# Side-chain changes in a nanobody against a bacterial transporter subunit

The nanobody examined here covers a largely helical surface of PTS lactose/cellobiose transporter subunit IIA from *Latilactobacillus curvatus*, where exposed hydrophobic side chains lie beside an acidic patch. All structures and changes in binding described here are computed, not measured.

Target sequence: MENMEEISFNIITYSGQAKANVMAAIDASRKFTGDKAEIEALVTEARNHLKTAQESHFKVLSQYAKDQVNIIDPLYMHAEDQMMSAETFLDFANELIETNIALYELRGRLK

Starting binder: QVQLVESGGGLAKPGGSLRLSCVATGTISRILLMGWYRQAPGKDRELVAEIFEGGAINYADSVKGRFTISRDDAKNAVYLQMSDLKSEDTAVYYCNILDQFYLGGIRQYEPYWGQGTRVTVSS

The predicted pose of the binder on its target:
Amino acid sequence: MENMEEISFNIITYSGQAKANVMAAIDASRKFTGDKAEIEALVTEARNHLKTAQESHFKVLSQYAKDQVNIIDPLYMHAEDQMMSAETFLDFANELIETNIALYELRGRLK
Amino acid sequence: QVQLVESGGGLAKPGGSLRLSCVATGTISRILLMGWYRQAPGKDRELVAEIFEGGAINYADSVKGRFTISRDDAKNAVYLQMSDLKSEDTAVYYCNILDQFYLGGIRQYEPYWGQGTRVTVSS
């Protein structure tokens, strides 16, 4: 890999953008009024950003498989951790969003 | 403790087909990447195709449209369907994987290589 710093920054940047979209989706789900369009758009954008980070990550993995080089770059390790954090956060957020929508529906049935 | 067993190589005529198989055995945790490399006599080892966990695929330009890579995660296997073979495809083909595992709670990556299977394409 010719520029580990650039690749690591790309992973960090897109992982951070994914987390920002996830937080916005959770916030929108707490304010849900029956229309999922905003929530779905934010989750889709988060997934797209995460995919971009994952693609950069794949380039590093391909090089390491080819060259049998141990991965001991602290910036890259930080980038990888941020990407995995964003993946986990999206998974939990999907569950939380479902819960918030269910709460809205339940409150609509209470008088 | 990880072994890669390639099979399916052999002799083919130009325009013919072969299917390479590689099965990984041993202490394997999570295979992130599987691939095929080749080395012709007197040349450097070159990537032929690789397939990532999740299905992303990368092919060498020289084999695009002729070769197809696939993986079977239940069997820890990777396959290379080679079609429209040319004399330039003559080489020893090596299976390669990248395994992700944890040692003492610390994430590790380890590449493994097979011993190779010979493909000869001649008139």
């Amino acid at each position: 890999m010719e520029n580990m710093e650039e690749i690591s920054f790309n992973i960090i940047t897109y992982s951070g953008q994914a987390k920002a979209n996830v937080m916005a989706a959770i916030d929108a789900s707490r304010k849900f009024t029956g229309d999922k369009a905003e929530i779905e758009a934010l989750v889709t954008e988060a997934r797209n950003h995460l995919k971009t980070a994952q693609e950069s990550h794949f380039k590093v993995l391909s090089q390491y498989a080819k060259d049998q080089v141990n991965i001991i770059d602290p910036l890259y390790m930080h980038a990888e951790d941020q990407m995995m954090s964003a993946e986990t956060f999206l998974d939990f957020a999907n569950e939380l969003i479902e819960t918030n929508i269910a709460l809205y529906e339940l409150r609509g049935r209470l008088k | 403790q990880v072994q890669l067993v390639e099979s399916g190589g052999g002799l083919a005529k130009p325009g013919g087909s072969l299917r390479l198989s590689c099965v990984a055995t041993g202490t394997i945790s999570r295979i992130l990447l599987m691939g095929w490399y080749r080395q012709a006599p007197g040349k450097d080892r070159e990537l032929v195709a690789e397939i990532f966990e999740g299905g992303a695929i990368n092919y060498a330009d020289s084999v695009k449209g002729r070769f197809t890579i696939s993986r079977d995660d239940a069997k820890n296997a990777v396959y290379l369907q080679m079609s429209d073979l040319k004399s330039e495809d003559t080489a020893v083909y090596y299976c390669n994987i990248l395994d992700q595992f944890y040692l003492g709670g610390i994430r590790q990556y380890e590449p493994y290589w097979g011993q190779g299977t010979r493909v000869t394409v001649s008139s």

Numbering is sequential along each chain, without an antibody numbering scheme. The binder's CDR1 and CDR2 meet target Phe58, Leu61 and Ser62, while CDR3 extends from target Leu61, Ala65 and Gln68 to Glu80, Asp81 and Met84. Every change is made in the binder, and each variant is built on and compared with the reference, the best design so far.

## R107N+P111N

In CDR3, Arg107 forms salt bridges with target Glu80 and Asp81 and touches Met84, while Pro111 rests on target Ala65 and Gln68. With both changes introduced, predicted affinity falls. No reliable pose emerges; lost charge pairing or a looser loop could be responsible.

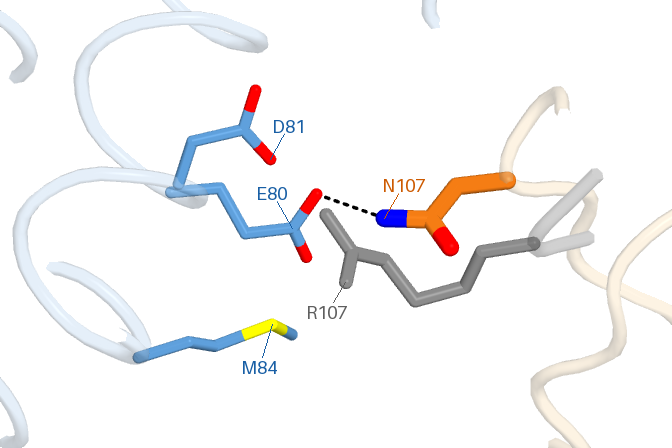
R107N beside target Glu80, Asp81 and Met84, with the old side chain gray, the new one orange and target residues blue. Dashes in these pictures mark polar contacts in a single prediction; some don't hold up in repeat predictions, and the text doesn't count them.

## E50R+A56W

In CDR2, Glu50 hydrogen-bonds to target Ser62, and Ala56 grazes target Phe58. The pair is predicted to make the binder bind worse. Its placement is uncertain, and the charge reversal cannot be separated from the added bulk.

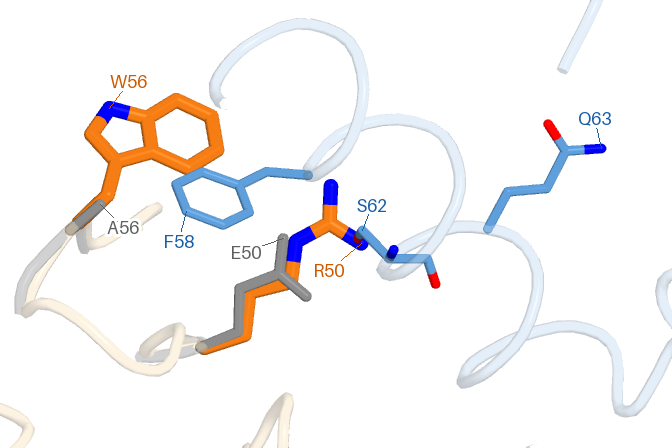
E50R+A56W laid onto the earlier pose, near target Phe58, Ser62 and Gln63.

## L32M+F52V+L98I+R107N

Binder Leu32 and Leu98 share target Leu61, with Leu98 also reaching Ala65. Binder Phe52 covers target Phe58 and Ser62, and Arg107 engages the acidic patch. Following these changes, the modelled complex is less stable. With no dependable pose and all three loops altered, no single cause stands out.

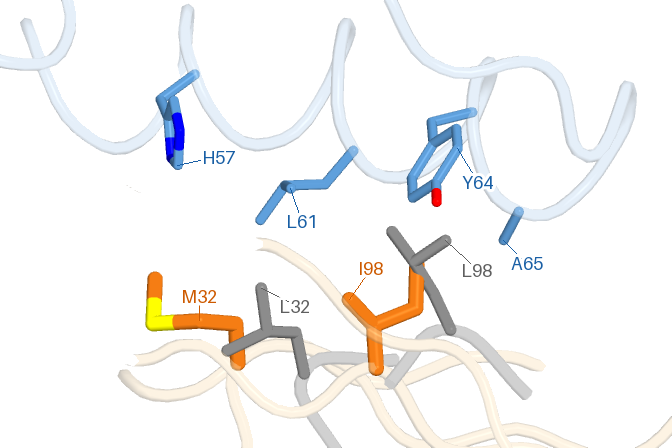
L98I and L32M near target His57, Leu61, Tyr64 and Ala65.

## L98F

Leu98, in CDR3, lies against target Leu61 and Ala65. L98F is predicted to be unfavorable for binding. The geometry is unresolved, but a rigid aromatic ring may fit poorly so close to the helix.

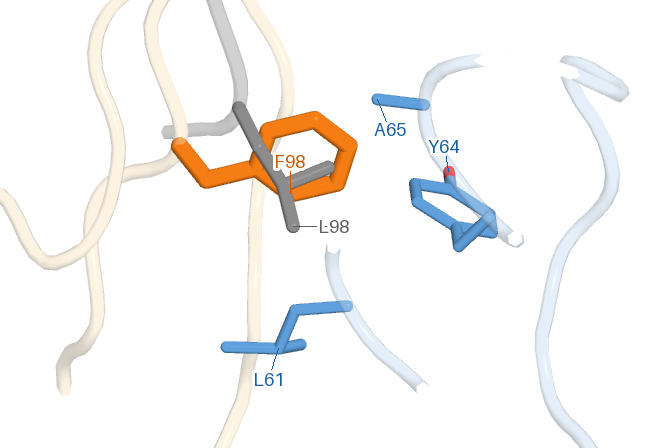
L98F near target Leu61, Tyr64 and Ala65.

## L32V+L98G+Y109N+P111R

Binder Leu32, Leu98 and Tyr109 converge on target Leu61; Tyr109 also hydrogen-bonds to target Glu80, and Pro111 meets target Ala65 and Gln68. The predicted outlook for binding is negative. No clear pose results, plausibly because so much nonpolar cover is withdrawn from the helix at once.

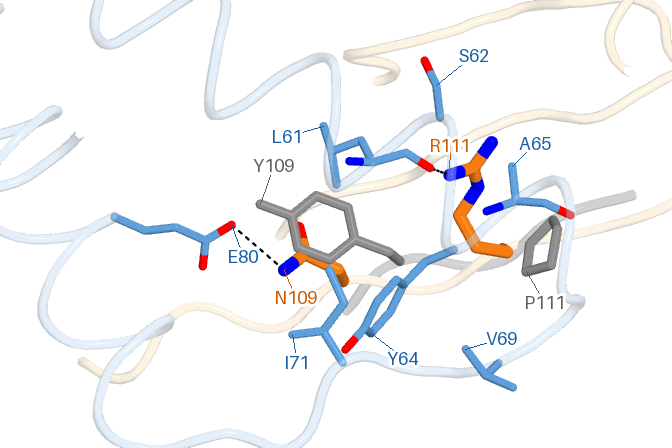
Y109N and P111R near target Leu61, Tyr64, Ala65 and Glu80.

## L32V+F52L+L98I+R107I

Binder Leu32, Phe52 and Leu98 cover the helix from target Phe58 to Ala65, and Arg107 pairs with target Glu80 and Asp81. Should these changes be adopted, the target is expected to be held more weakly. The binder cannot be placed reliably, so reshaped packing and lost charge both remain candidates.

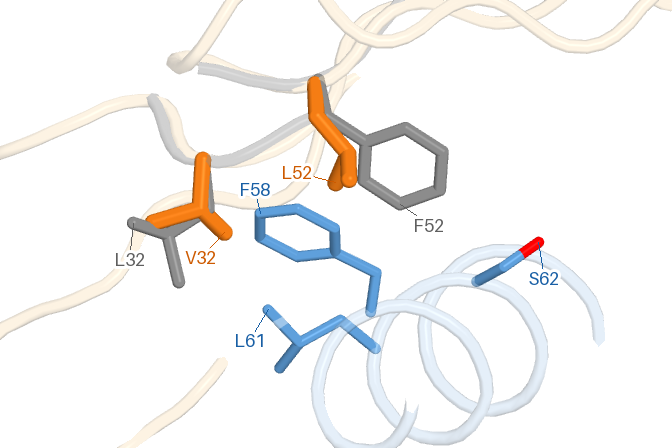
F52L and L32V laid onto the earlier pose, near target Phe58, Leu61 and Ser62.

## Y109F

Tyr109, in CDR3, lies against target Leu61 and Glu80 and hydrogen-bonds to the latter. With Y109F introduced, computed affinity drops. No firm pose is obtained, but only the hydroxyl is removed, suggesting that a donor toward Glu80 matters.

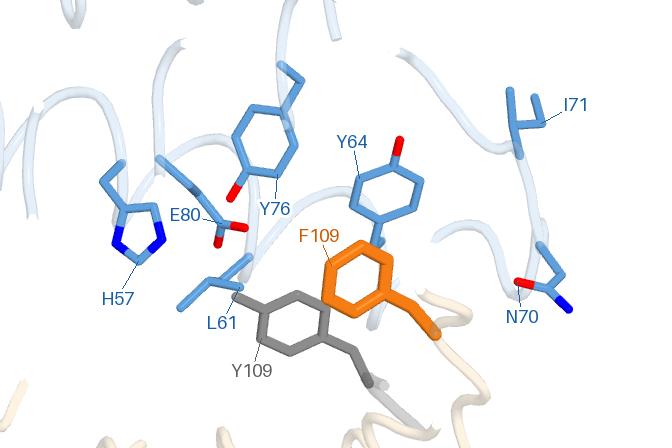
Y109F amid target Leu61, Tyr64, Tyr76 and Glu80.

## L33V+E50Y+F52L+L98M

Binder Leu33, Glu50 and Phe52 all meet target Ser62, Phe52 also touches Phe58, and Leu98 covers target Leu61 and Ala65. The variant is predicted to bind about as well as the reference, which is retained.

The pose shifts. Binder Val33, Tyr50 and Leu52 gather around target Phe58, and Met98 adds target Tyr64 to its contacts, while framework Tyr37 leaves target Lys66. New hydrophobic packing apparently offsets what is lost at Ser62.

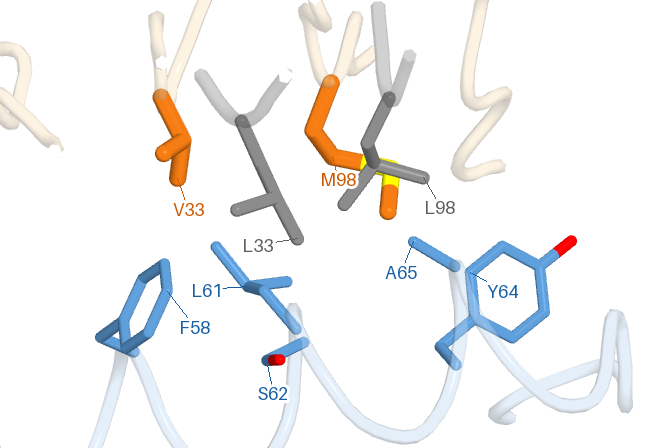
L98M and L33V along target Phe58, Leu61, Tyr64 and Ala65.

## L98N

Binder Leu98 presents a nonpolar surface to target Leu61 and Ala65. Following L98N, the complex is predicted to be less stable. The pose is indeterminate, but a similarly sized amide would probably be buried without hydrogen-bond partners. With the phenylalanine result, this suggests a preference for nonpolar, nonaromatic chains.

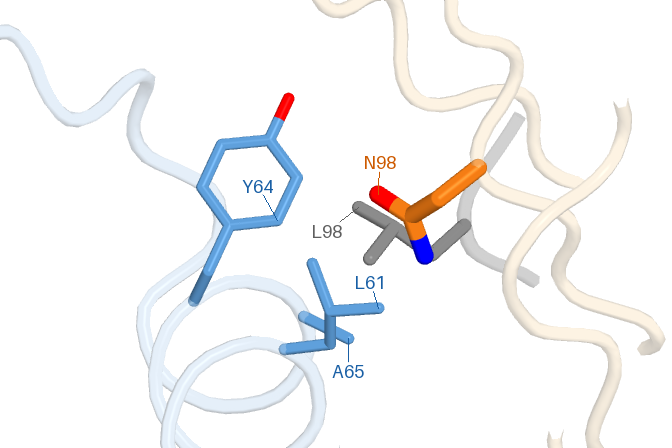
L98N near target Leu61, Tyr64 and Ala65.

## N96H+R107Y+Y109R+P111V

In CDR3, Asn96 brushes target Ala65, Arg107 and Tyr109 share target Glu80, and Pro111 meets target Ala65 and Gln68. The set is predicted to be roughly neutral for binding and is not kept.

Binder Tyr107 touches only target Met84, but Arg109 takes over the salt bridge to Glu80, and binder Arg30 gains one to target Glu87. Arg109 and Val111 lean on target Tyr64, while His96 stays marginal. The acidic patch seems to accept positive charge from more than one position.

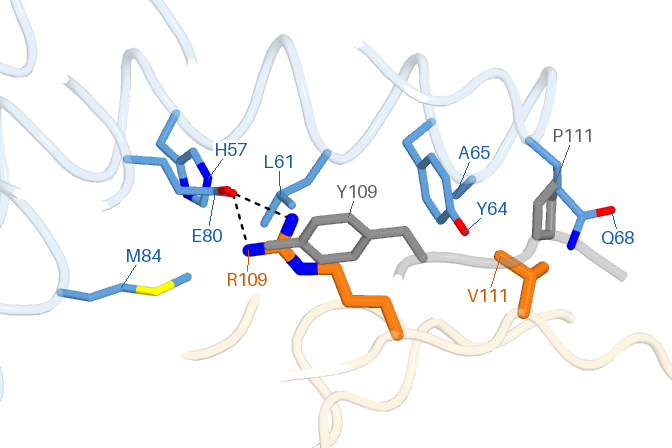
Y109R and P111V near target Tyr64, Gln68 and Glu80.

## L33K

Leu33, in CDR1, sits against target Ser62. The computed outlook for binding with L33K is negative. No trustworthy pose is found; lysine would presumably bring an unpaired charge against an uncharged stretch of helix.

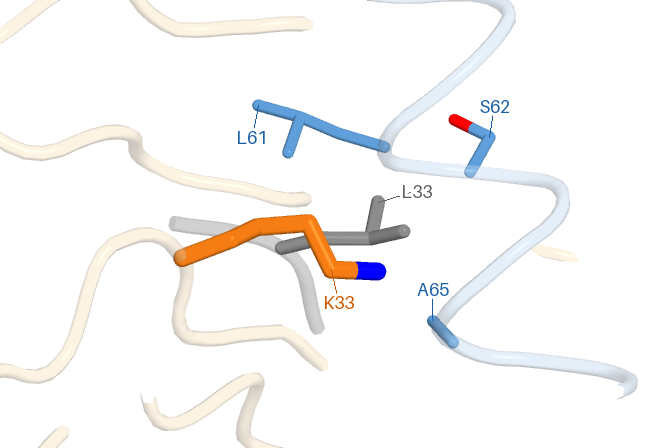
L33K near target Leu61, Ser62 and Ala65.

## E50W+L98N+Y102R+Y109D

Binder Glu50 bonds to target Ser62, Leu98 and Tyr109 cover target Leu61, and Tyr102 has no lasting contact. Should these changes be adopted, a weaker hold on the target is predicted. The pose is uncertain, but L98N is already unfavorable alone, and Asp109 could repel target Glu80.

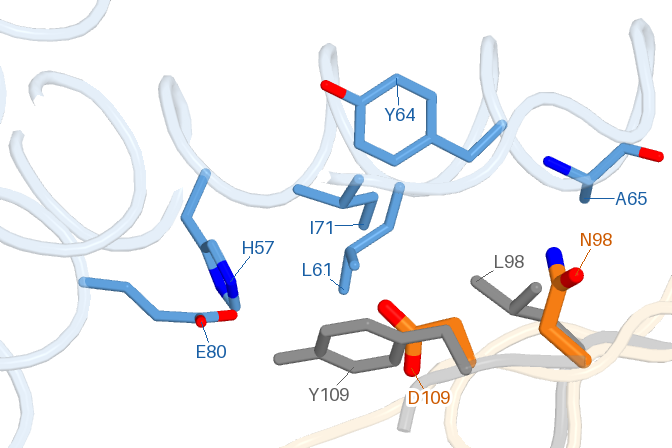
Y109D and L98N laid onto the earlier pose, near target Leu61, Ala65 and Glu80.

## A56F+Q108V

Ala56 in CDR2 only skims target Phe58, and Gln108 in CDR3 makes no persistent contact. With both changes introduced, predicted affinity rises, and this variant becomes the reference.

Binder Phe56 packs against target Phe58, whereas Val108 makes no steady contact. Binder Leu33 gains target Leu61 and Ala65, and Asn96 bonds to the Ala65 backbone, although Tyr109 loses its packing on target Glu80. Covering the exposed ring is a plausible explanation, but neither change is isolated.

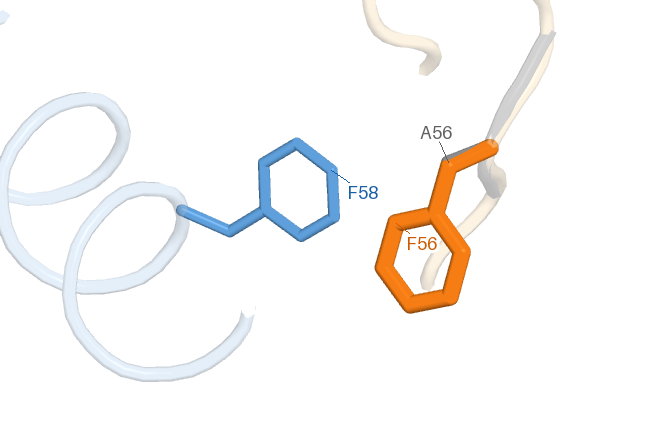
A56F beside target Phe58, with the old binder laid onto the new pose.

## R107V+P111V

Binder Arg107 now touches target Met77 as well as Glu80 and Asp81, and Pro111 lies on target Ala65 and Gln68. The pair is predicted to leave binding much the same, so the reference stands.

Binder Val107 meets target Met84 and Val111 adds target Tyr64, while Leu33 and Phe52 lose target Leu61. The salt bridges from position 107 appear dispensable here, perhaps because new packing compensates.

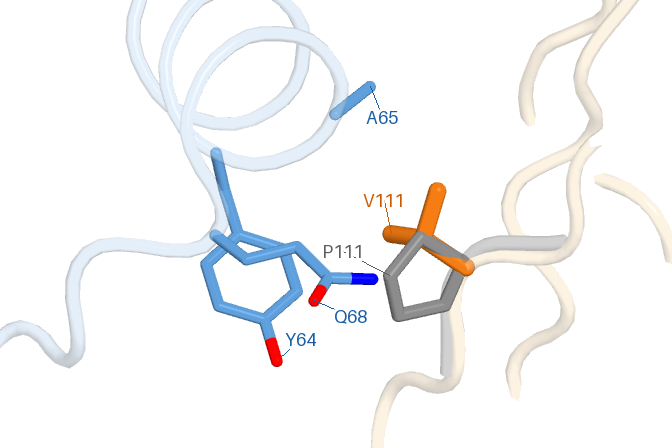
P111V near target Tyr64, Ala65 and Gln68, with the old binder laid onto the new pose.

## E110I

Glu110, in CDR3, has no regular partner on the target. Following E110I, the modelled complex is more stable, and the change is carried forward.

Binder Ile110 packs on target Val69, and Arg107 and Tyr109 gain target Ile72, while a few contacts lapse, including binder Ile106 with Ile72. The benefit may come from nonpolar contact with this target loop, or from removing a negative charge near an acidic surface.

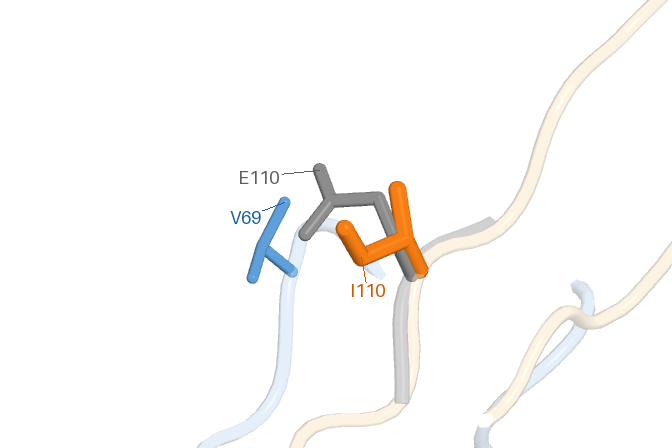
E110I beside target Val69.

## R30K+F56L+I106V+I110T

Binder Arg30 and Ile106 lightly touch target Met84 and Ile71, respectively; Phe56 covers target Phe58, and Ile110 covers target Val69. The combination is predicted to be strongly unfavorable for binding.

Binder Lys30 and Val106 make no steady contact, Thr110 merely grazes target Asn70, and Leu56 stays on target Phe58. Several small losses may add up, but they do not readily explain so large a decline.

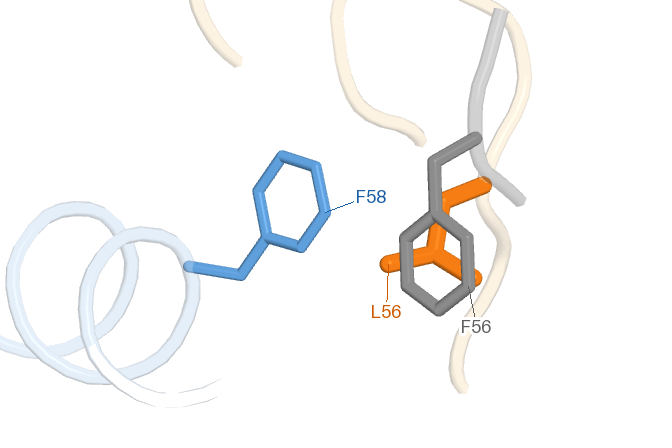
F56L beside target Phe58.

## F52S+G54R+F101V+R107Q

Binder Phe52 covers target Phe58 and Leu61, while Gly54 and Phe101 lack stable contacts. Binder Arg107 engages target Ile72, Met77, Glu80 and Asp81. The predicted binding outlook is positive, and the variant becomes the reference.

Binder Arg54 lies along target Gln54 and forms a salt bridge with Glu87. Gln107 keeps target Ile72 and Met77 and hydrogen-bonds to Glu80, while Val101 remains unengaged. Ser52 still meets target Phe58, now joined by Leu33 and Glu50. The new charge pair and closer packing around Phe58 may both contribute.

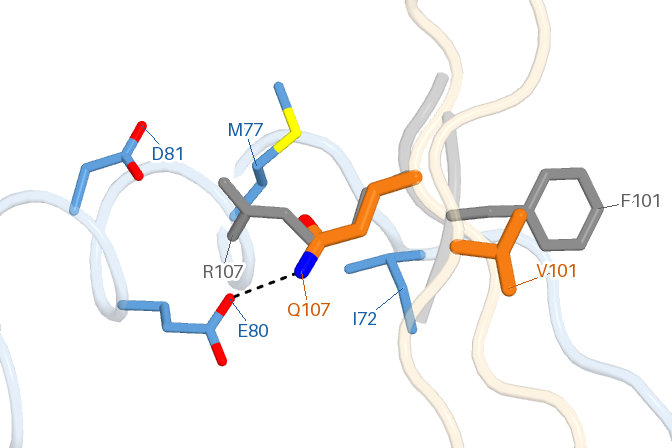
R107Q and F101V, shown with target Ile72, Met77, Glu80 and Asp81.

## F56L+L98V+Q100R+P111A

Binder Phe56 spans target Gln54, Glu55 and Phe58, and Leu98 covers target Leu61, Tyr64 and Ala65. Binder Gln100 just reaches target Glu80, while Pro111 meets target Ala65, Gln68 and Val69. With these changes, the target is expected to be held more tightly, and they enter the reference.

Binder Arg100 forms salt bridges with target Glu80 and Asp81 and packs on Met84, while Arg30 pairs with target Glu87. Leu56 preserves the contacts of phenylalanine, whereas Val98 and Ala111 touch less, and Gln107 releases target Ile72. Fuller pairing with the acidic patch probably outweighs these losses, though no change is tested alone.

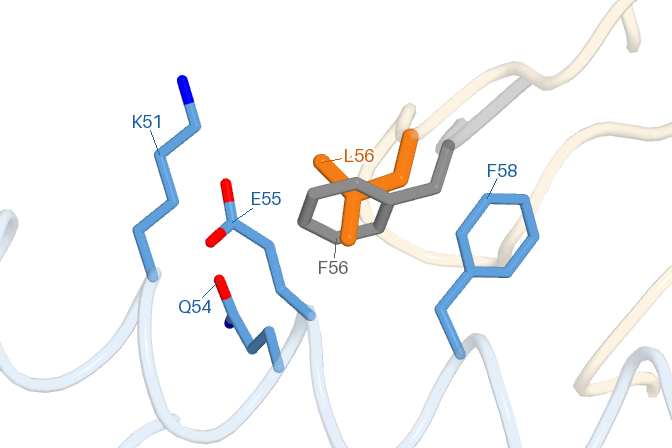
F56L near target Lys51, Gln54, Glu55 and Phe58.

## I110T

Binder Ile110 now makes only glancing contact with target Tyr64. With I110T introduced, predicted affinity holds about steady, and the reference is kept.

Thr110 is equally peripheral, although binder Arg30 loses its salt bridge to target Glu87. This tolerance suggests that the earlier gain at position 110 owed something to removing glutamate. It also directs suspicion for the earlier large decline toward R30K and I106V, though the background differs.

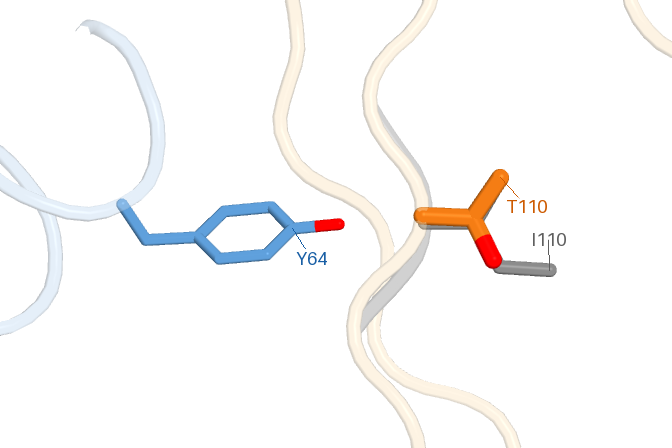
I110T beside target Tyr64.

## The resulting design and what the target favors

The best design is the reference established by F56L+L98V+Q100R+P111A, which also carries F52S, G54R, F101V, R107Q, Q108V and E110I. It is predicted to bind far better than the starting nanobody, with a confidently modelled interface.

Final binder: QVQLVESGGGLAKPGGSLRLSCVATGTISRILLMGWYRQAPGKDRELVAEISERGLINYADSVKGRFTISRDDAKNAVYLQMSDLKSEDTAVYYCNIVDRVYLGGIQVYIAYWGQGTRVTVSS

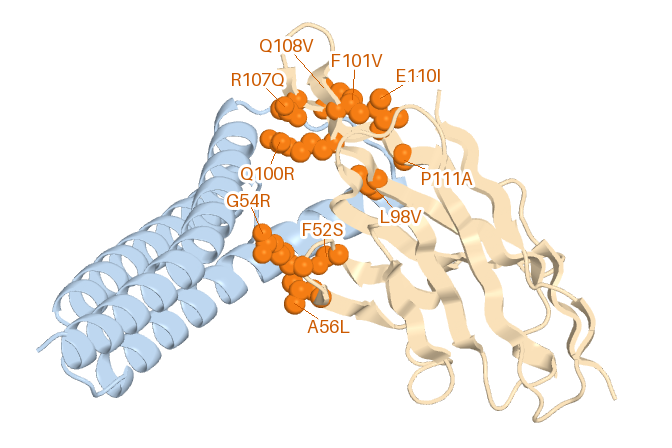
The whole final complex, with the target pale blue, the binder pale orange and side chains that differ from the start as orange spheres.

The predictions favor nonpolar cover along the helix bearing target Phe58, Leu61, Tyr64 and Ala65. Binder Leu32 and Leu33 supply it, together with leucine or phenylalanine at 56 and a modest aliphatic residue such as valine or leucine at 98. Small residues are acceptable at 52 and 111 in the final setting. Binder Glu50 retains its hydrogen bond to target Ser62, while Tyr109 combines packing on the helix with hydrogen bonds to target Tyr76 and Glu80.

Opposite the acidic patch, the predictions favor arginine: binder Arg100 faces target Glu80 and Asp81, Arg54 faces Glu87 and Asp91, and Arg30 also reaches Glu87. Position 107 need not be charged. Binder Glu53 remains close to target Glu87, an untested possible repulsion. The predictions argue against lysine at 33, phenylalanine or asparagine at 98, glutamate at 110, and a residue at 109 that cannot donate a hydrogen bond to target Glu80.